# Mutating an antibody against an Escherichia autotransporter

The target is an outer membrane autotransporter from Escherichia, possibly just one domain of it.

Target sequence: MNGTAEYSILNDGYQIVQMGGAANQTTLNNGVLQVYGAANEPTIKGGRLIIEKDGITVFAAIEKGGLLEVKEGD

Starting antibody Fv: VH: EVQLVESGGGLVQPGGSLRLSCAASGFTFSSYAMHWVRQAPGKGLEWVAATLAKTGSTTYADSVKGRFTISADTSKNTAYLQMNSLRAEDTAVYYCAREDIDNDIPFDYWGQGTLVTVSS VL: DIQMTQSPSSLSASVGDRVTITCRASQSIYNFFAWYQQKPGKAPKLLIYSATSLQSGVPSRFSGSRSGTDFTLTISSLQPEDFATYYCQQDFINFTFGQGTKVEIK

Computed backbone of the complex, before any changes:
Amino acid sequence: MNGTAEYSILNDGYQIVQMGGAANQTTLNNGVLQVYGAANEPTIKGGRLIIEKDGITVFAAIEKGGLLEVKEGD
Amino acid sequence: EVQLVESGGGLVQPGGSLRLSCAASGFTFSSYAMHWVRQAPGKGLEWVAATLAKTGSTTYADSVKGRFTISADTSKNTAYLQMNSLRAEDTAVYYCAREDIDNDIPFDYWGQGTLVTVSS
Amino acid sequence: DIQMTQSPSSLSASVGDRVTITCRASQSIYNFFAWYQQKPGKAPKLLIYSATSLQSGVPSRFSGSRSGTDFTLTISSLQPEDFATYYCQQDFINFTFGQGTKVEIK
Repeated sequence: MNGTAEYSILNDGYQIVQMGGAANQTTLNNGVLQVYGAANEPTIKGGRLIIEKDGITVFAAIEKGGLLEVKEGD
Repeated sequence: EVQLVESGGGLVQPGGSLRLSCAASGFTFSSYAMHWVRQAPGKGLEWVAATLAKTGSTTYADSVKGRFTISADTSKNTAYLQMNSLRAEDTAVYYCAREDIDNDIPFDYWGQGTLVTVSS
Repeated sequence: DIQMTQSPSSLSASVGDRVTITCRASQSIYNFFAWYQQKPGKAPKLLIYSATSLQSGVPSRFSGSRSGTDFTLTISSLQPEDFATYYCQQDFINFTFGQGTKVEIK
């Protein structure tokens, strides 16, 4: 998605934040949040937050069992 | 040349503890996740745990949560698996494996394994 | 939990045969999927990642495909070095292996 999403909740889902897009206050309960754009204040209760080469995240909360993967460039 | 060398396996009684090491060479941990995967004798592969040294994040298989702790020491280029409260069903060859985070390539290199036997 | 079910559990084949092995995921895992080869007494070796991508150094007779939650490994012309056990793996939610498929000489 290449716009702005607010307060999304992902349960075993796969979401891509495209370059130029943003996800604000997303909760990932399991699955994958893959970020080419921006993820602001995500909460990762389980699953993987993947910050791609030019992607950014600020104030990420990674709970026990969540993975934060940051690719080269951050 | 990429190499992963496991050590620390052996015979231990139920309820005991053991610490496995995975010494890595030919790469540094920053672009890789380190994993432990085990294989009981004559059985299939079972993933155990993952650590990303760059971010400090970890995750575990349900069968080992609360008993096993994965860690990494980037200064020694070594990953560890601390195994507590061991059970007979933990008997296996334990492999370490790396995941190439930057290129999305899972488990592209594996060590040769270290045997853990949990027996009375 | 995502369960990965391989079929068949074993098969016998001759050198030169076309061999297919299937793996079904219990839910959608997109392309978070890999195939591994393991020979007795050796560590597994990655063959295919992201469902269809051939790992560097793996012969082109190996290929992977996906249809929904069904994944297939194909060996177009079986060679003597291909007799081994093959495992599928998902890496969408944690990392779960299938139970393995043993390919034996006929």

Residues are numbered sequentially along each chain. The target site spans strands carrying Tyr14, Val32, Arg48 and Gly66 to Val70, and loops carrying Asp12, Asn30, Gly65, Lys71 and Glu72. All structures and binding changes here are computed, not measured. Each mutant is built from, and compared with, the best design so far.

## Light-chain Tyr30His and Phe92Thr

What happens when these two aromatic residues become smaller and more polar?

Predicted binding is reduced, and the starting design stays. Light-chain Tyr30 and Phe92 both rest on target Tyr14, with Phe92 also covering Asp12 and Val32. The mutant docks differently: the His30 backbone hydrogen-bonds to target Glu72, and Thr92 only grazes Leu68 and Val70. The rings may help anchor the original orientation.

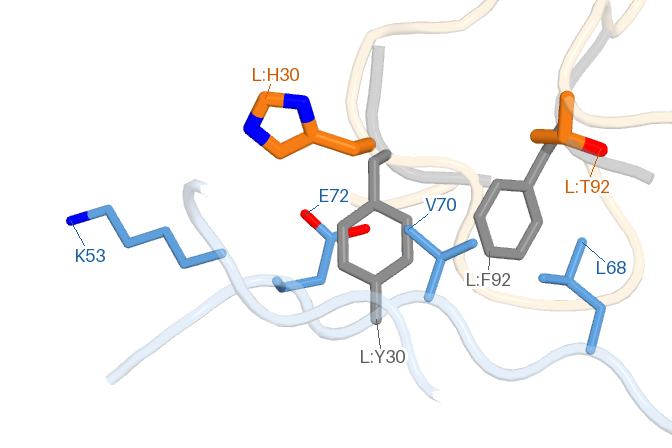
Light-chain Tyr30His and Phe92Thr near target Leu68, Val70 and Glu72, with old side chains gray, new ones orange and target residues blue. The close-ups each come from a single predicted structure, whose polar contacts are dashed; a bond that most other predictions lack is treated as absent in the text.

## Heavy-chain Thr55Ala, Glu99Asp and Asp102Asn

How does this trio fare?

The modelled interface deteriorates sharply, leaving no reliable pose, and the mutant is dropped. Originally, heavy-chain Thr55 and Asp102 hydrogen-bond to the target backbone at Leu68 and Glu72, while Glu99 forms a salt bridge with target Arg48. Alanine lacks a hydroxyl and aspartate has less reach than glutamate, either of which could matter.

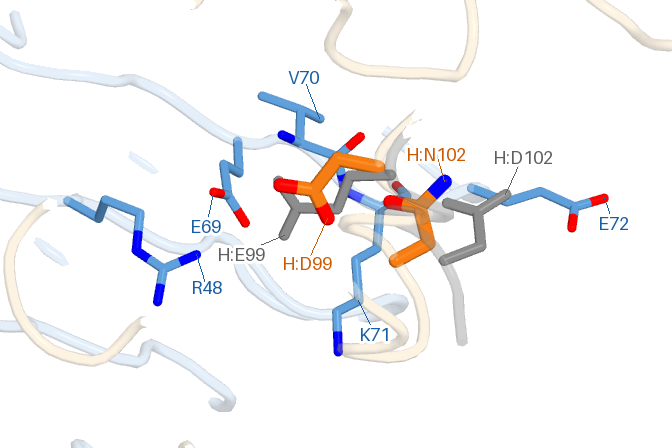
Heavy-chain Glu99Asp and Asp102Asn with target Arg48, Glu69 and Glu72.

## Heavy-chain Thr58Ile and Asp102Asn

What if Asp102Asn comes with Thr58Ile?

Predicted binding is improved, and both mutations carry forward. In CDR-H2, Thr58 only brushes the target, whereas Ile58 makes a backbone-to-backbone hydrogen bond with target Gly65. In CDR-H3, Asn102 keeps the hydrogen bond and packing at target Glu72 while removing a negative charge beside that acid. Either change could account for the gain.

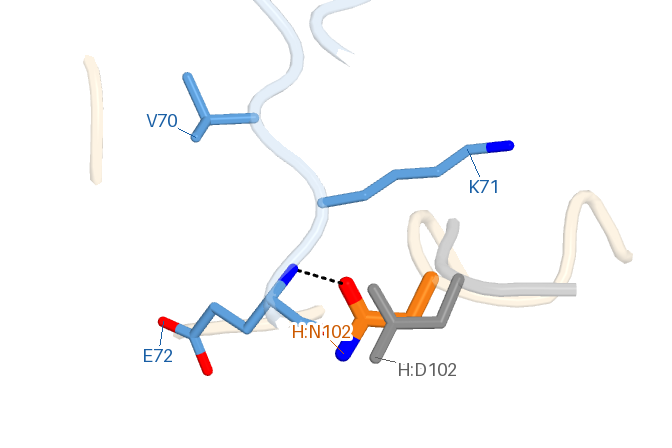
Heavy-chain Asp102Asn with target Val70, Lys71 and Glu72.

## Heavy-chain Leu52Tyr and Ile58Thr

How does CDR-H2 respond to this pair?

It is predicted to diminish binding greatly, and is set aside. No dependable pose emerges. Beforehand, heavy-chain Leu52 lies against target Glu69 and Ile58 bonds to the Gly65 backbone. Tyrosine may be too bulky, or threonine may position the loop less well.

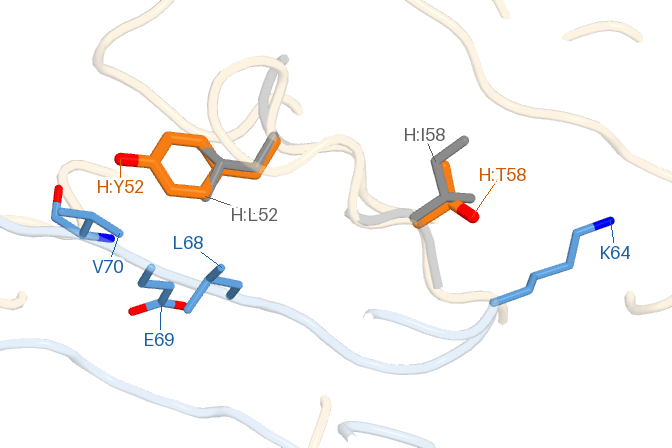
Heavy-chain Leu52Tyr and Ile58Thr with target Lys64, Leu68 and Glu69.

## Heavy-chain Ile58Gln and Asn102Tyr, light-chain Phe92Tyr

What do a glutamine and two tyrosines bring?

Predicted binding falls steeply, so none is kept. Heavy-chain Gln58 preserves the bond to target Gly65, but Tyr102 trades the hydrogen bond at Glu72 for packing on Lys71. Heavy-chain Lys54 also loses its salt bridge with Glu72. Light-chain Tyr92 gains hydrogen bonds to target Asp12 and the Gly13 backbone but leaves Tyr14. The new bonds apparently cannot offset the losses.

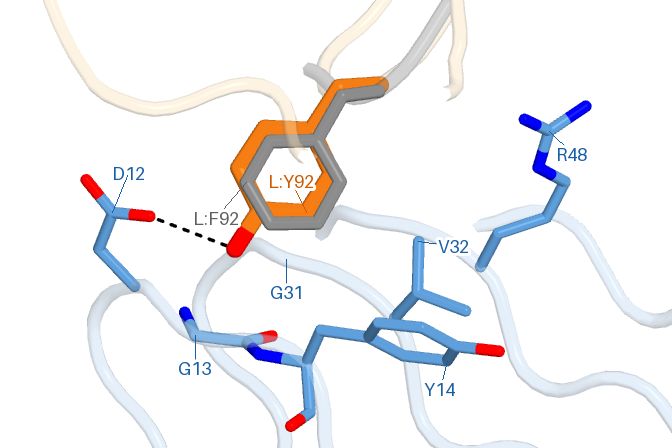
Light-chain Phe92Tyr with target Asp12, Gly13, Tyr14 and Val32.

## Heavy-chain Thr55Val and Ser57Tyr

What follows from replacing these two small polar residues?

The modelled interface deteriorates badly, with no trustworthy pose, and the pair is discarded. Heavy-chain Thr55 and Ser57 both hydrogen-bond to the backbone of target Leu68. Valine has no hydroxyl and tyrosine holds its own much farther out, so probably neither can serve this strand in the same way.

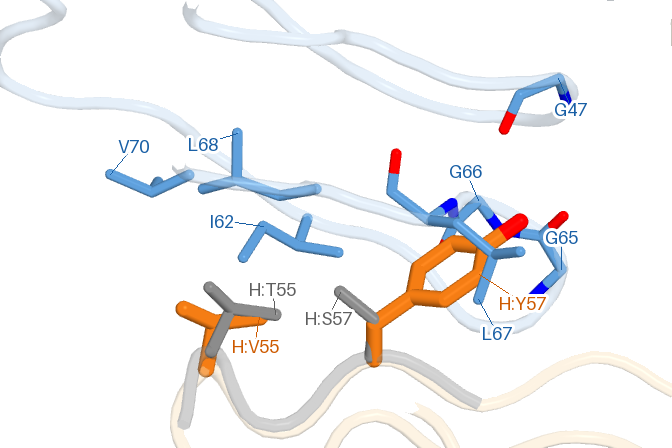
Heavy-chain Thr55Val and Ser57Tyr with target Leu67, Leu68 and Val70.

## Heavy-chain Glu99Tyr and Ile101Trp

How do two aromatic rings do in CDR-H3?

Predicted binding is reduced, and neither is retained. Heavy-chain Tyr99 hardly meets target Arg48, where glutamate forms a salt bridge. Trp101 extends isoleucine's contact with target Glu69 to Leu67, but the pose shifts and heavy-chain Thr55 comes off Leu68. The added bulk may displace the neighboring loop.

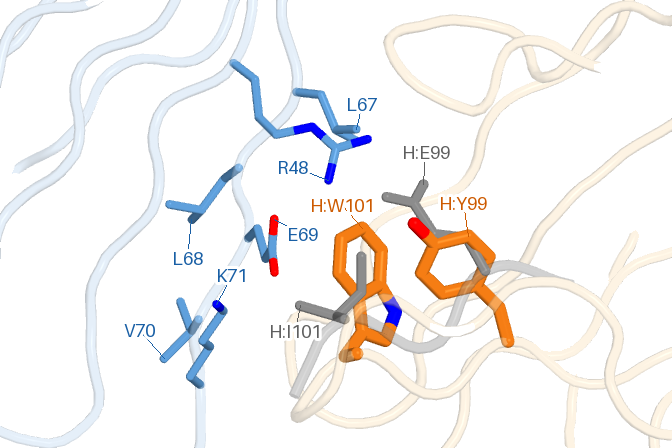
Heavy-chain Glu99Tyr and Ile101Trp with target Arg48, Leu67 and Glu69.

## Heavy-chain Ile58Thr and light-chain Tyr30Ser

What comes of this change to each chain?

Predicted binding is greatly reduced, and the mutant, which has no convincing pose, is dropped. Serine cannot offer the broad face that light-chain Tyr30 lays on target Tyr14. Heavy-chain Thr58 may also forfeit Ile58's backbone bond to target Gly65, so the cause is ambiguous.

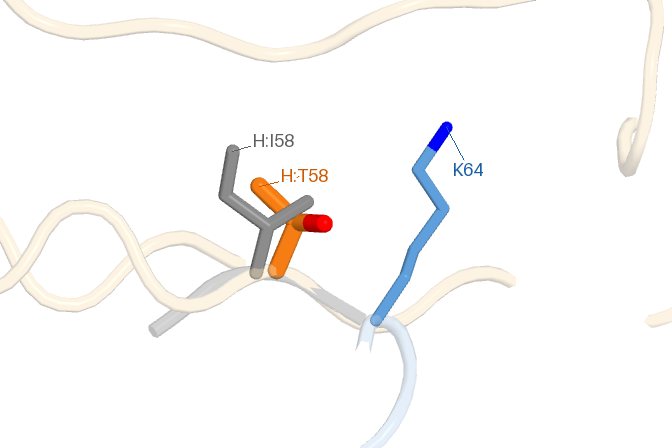
Heavy-chain Ile58Thr with target Lys64.

## Light-chain Asp91Glu

What does one extra methylene do in CDR-L3?

The modelled interface deteriorates, and aspartate stays. Light-chain Asp91 holds target Arg48 through a salt bridge and a hydrogen bond from its own backbone. Glu91 has the same charge but makes no stable target contact, suggesting that fit matters more than charge here.

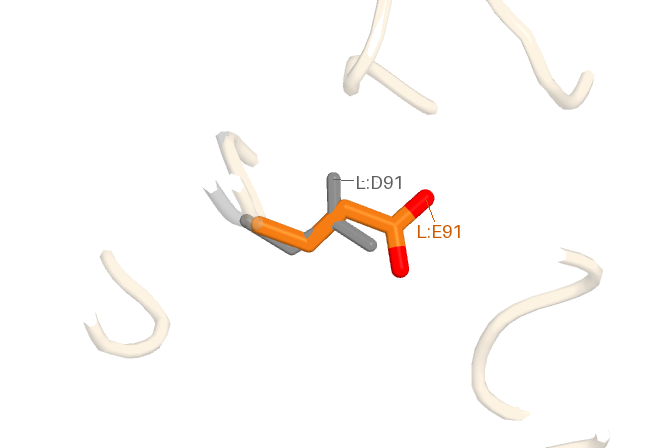
Close-up of light-chain Asp91Glu.

## Heavy-chain Ala33Leu

What is the effect of a larger side chain at this CDR-H1 position?

It is predicted to boost binding, and joins the best design so far. Heavy-chain Ala33 has no lasting target contact, while Leu33 reaches target Leu67. As the only mutation, it earns the credit, probably by filling a gap with hydrophobic packing.

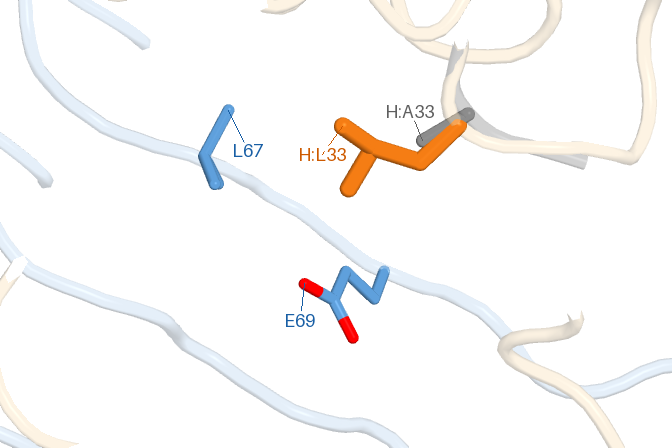
Heavy-chain Ala33Leu with target Leu67 and Glu69.

## Heavy-chain Thr55Phe and Thr59Ser, light-chain Asp91Gly

How does this mix of larger and smaller residues perform?

Predicted binding drops markedly, and all three are left behind. Heavy-chain Phe55 packs against target Leu68 and Val70 but gives up the hydrogen bond to the Leu68 backbone. Ser59 keeps threonine's packing and adds a bond to target Gly65. Light-chain Gly91 loses the salt bridge with target Arg48, and light-chain Phe95 leaves Leu67. The extra packing at position 55 seems insufficient compensation.

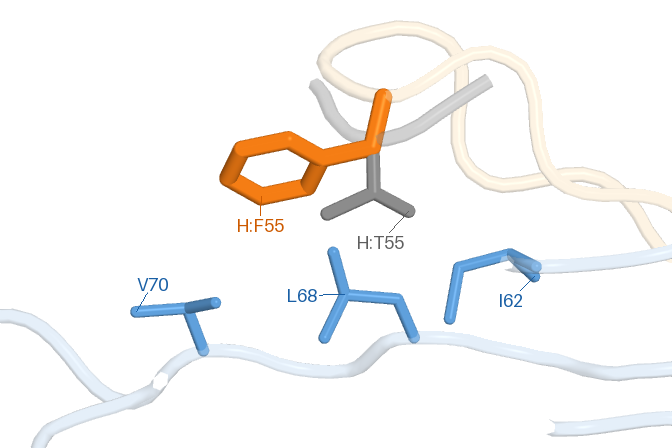
Heavy-chain Thr55Phe with target Ile62, Leu68 and Val70.

## Heavy-chain Asp104Gly

What happens when this CDR-H3 residue loses its side chain?

The modelled interface deteriorates greatly, so aspartate remains. Heavy-chain Asp104 forms a salt bridge with target Lys71, though it also sits near the like charge of target Glu52. Gly104 makes no consistent contact. The bridge appears to outweigh the repulsion, and glycine may also loosen the loop.

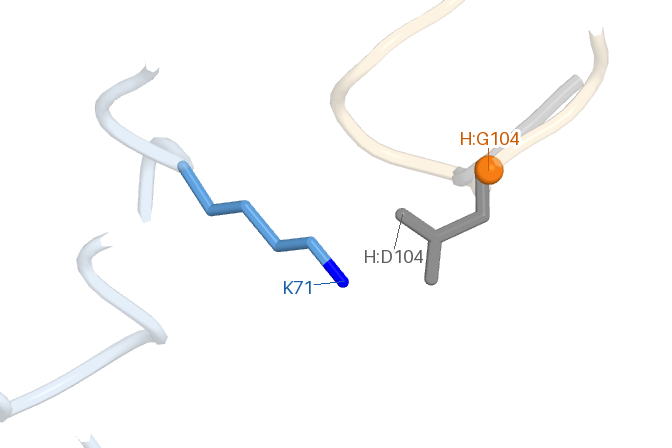
Heavy-chain Asp104Gly with target Lys71.

## Heavy-chain Ile58Phe, light-chain Gln27Asn and Ile93Tyr

What do two new rings and a shorter amide do?

Predicted binding is improved, and all three carry forward. Heavy-chain Phe58 keeps the backbone bond to target Gly65 and adds packing on Lys64. Light-chain Tyr93 covers target Asp12, Asn30 and Gly31 as isoleucine does, and adds a hydrogen bond to Asp12. Light-chain position 27 has no stable contact either way, so the rings are the likelier contributors.

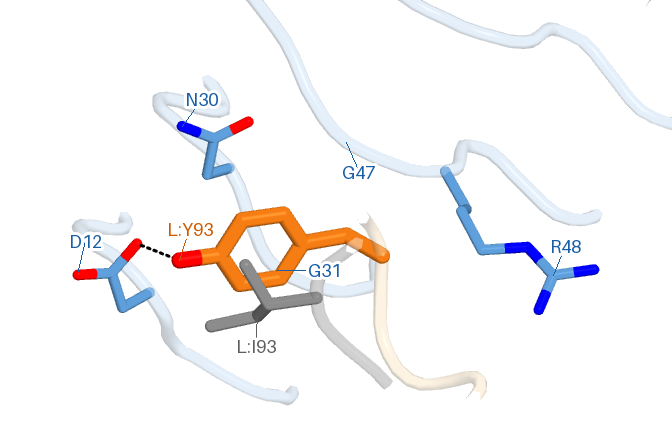
Light-chain Ile93Tyr with target Asp12, Asn30 and Gly31.

## Heavy-chain Ser57Thr and light-chain Asp91Asn

How do these two conservative swaps turn out?

The modelled interface improves, and both are adopted. Heavy-chain Thr57 retains serine's contacts with target Leu67 and the Leu68 backbone, and also reaches Ile62, presumably through its methyl group. Light-chain Asn91 keeps its backbone bond to target Arg48, so a charge there seems dispensable. Heavy-chain Glu99 also no longer sits close to target Glu69, which may ease repulsion.

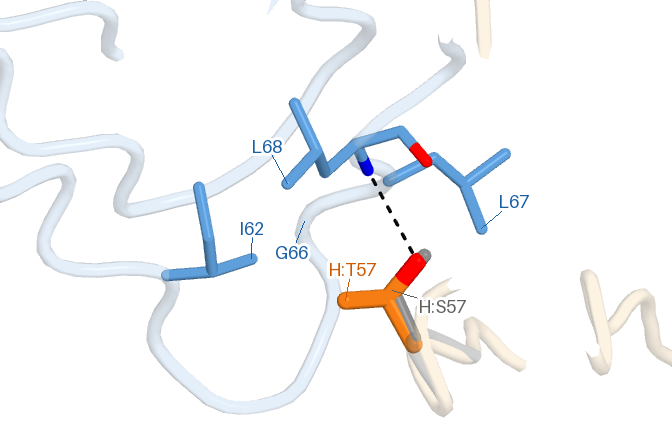
Heavy-chain Ser57Thr with target Ile62, Leu67 and Leu68.

## Heavy-chain Thr59Leu, light-chain Phe92Trp and Tyr93Gln

What results from changing CDR-H2 and CDR-L3 in this way?

The combination is predicted to diminish binding sharply, and is not kept. Heavy-chain Leu59 cannot make threonine's hydrogen bond to the target Gly65 backbone. Light-chain Trp92 gains a bond to target Asp12, but Gln93 leaves Asp12 and Gly31, holding only Asn30. The pose shifts, and heavy-chain contacts with target Ile62 and Glu69 are lost, so the harm may be spread widely.

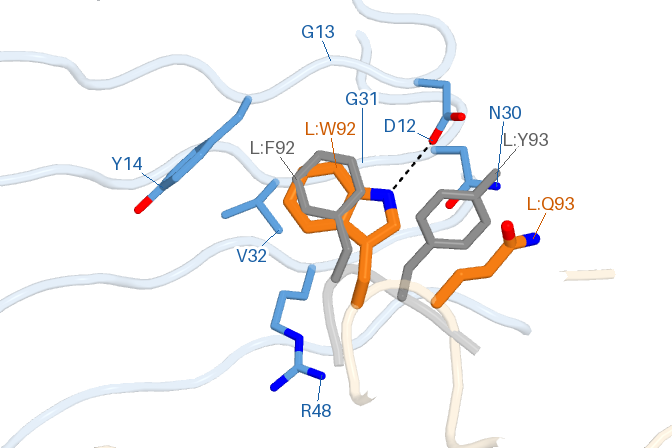
Light-chain Phe92Trp and Tyr93Gln with target Asp12, Tyr14 and Asn30.

## Heavy-chain Thr57Ser and light-chain Tyr93Ile

What if these two positions revert to their starting residues?

Predicted binding is much reduced, and threonine and tyrosine stay. Heavy-chain Ser57 loses target Ile62, light-chain Ile93 loses the hydrogen bond to target Asp12, and heavy-chain Glu99 is again near target Glu69. This supports the value of Thr57 and Tyr93 as a pair without separating their effects.

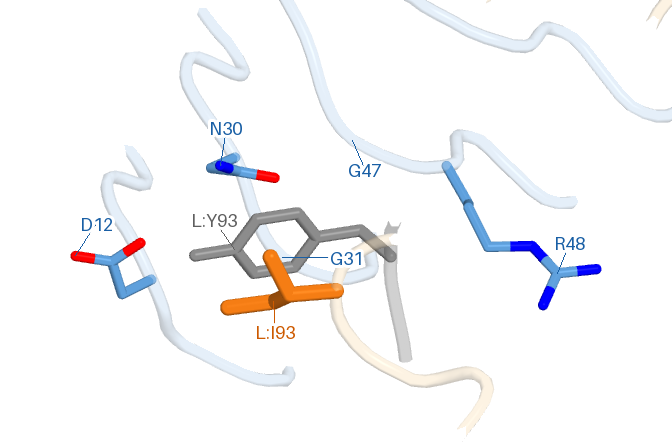
Light-chain Tyr93Ile with target Asp12, Asn30 and Gly31.

## The resulting design

The best design overall carries heavy-chain Ala33Leu, Ser57Thr, Thr58Phe and Asp102Asn, and light-chain Gln27Asn, Asp91Asn and Ile93Tyr. Its predicted binding is greatly improved over the start, and its interface is modelled with confidence.

Final sequence: VH: EVQLVESGGGLVQPGGSLRLSCAASGFTFSSYLMHWVRQAPGKGLEWVAATLAKTGTFTYADSVKGRFTISADTSKNTAYLQMNSLRAEDTAVYYCAREDINNDIPFDYWGQGTLVTVSS VL: DIQMTQSPSSLSASVGDRVTITCRASNSIYNFFAWYQQKPGKAPKLLIYSATSLQSGVPSRFSGSRSGTDFTLTISSLQPEDFATYYCQQNFYNFTFGQGTKVEIK

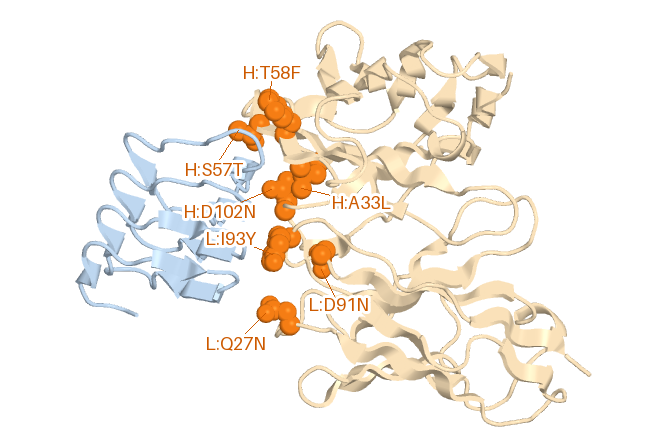
The final complex, with the target pale blue, the binder pale orange and side chains that differ from the start as orange spheres.

## What does this target want from a binder?

The predictions favor small hydroxyl side chains at heavy-chain 55, 57 and 59, bonding to the target backbone at Leu68 and Gly65. Around them they favor hydrophobic packing, with heavy-chain Leu33 on target Leu67 and Phe58 on Lys64. Heavy-chain Asp104 and Glu99 supply acids for target Lys71 and Arg48, while neutral asparagines at heavy-chain 102 and light-chain 91 suffice for hydrogen bonds at Glu72 and Arg48. In the light chain, aromatic residues at 30, 32 and 92 cover target Tyr14, and Tyr93 bonds to Asp12.

The predictions disfavor removing heavy-chain Asp104 or lengthening light-chain 91 to glutamate. Less certainly, because these mutations come in groups, they disfavor losing the CDR-H2 hydroxyls, shrinking the light-chain rings, or placing aromatic bulk at heavy-chain 52, 99, 101 or 102.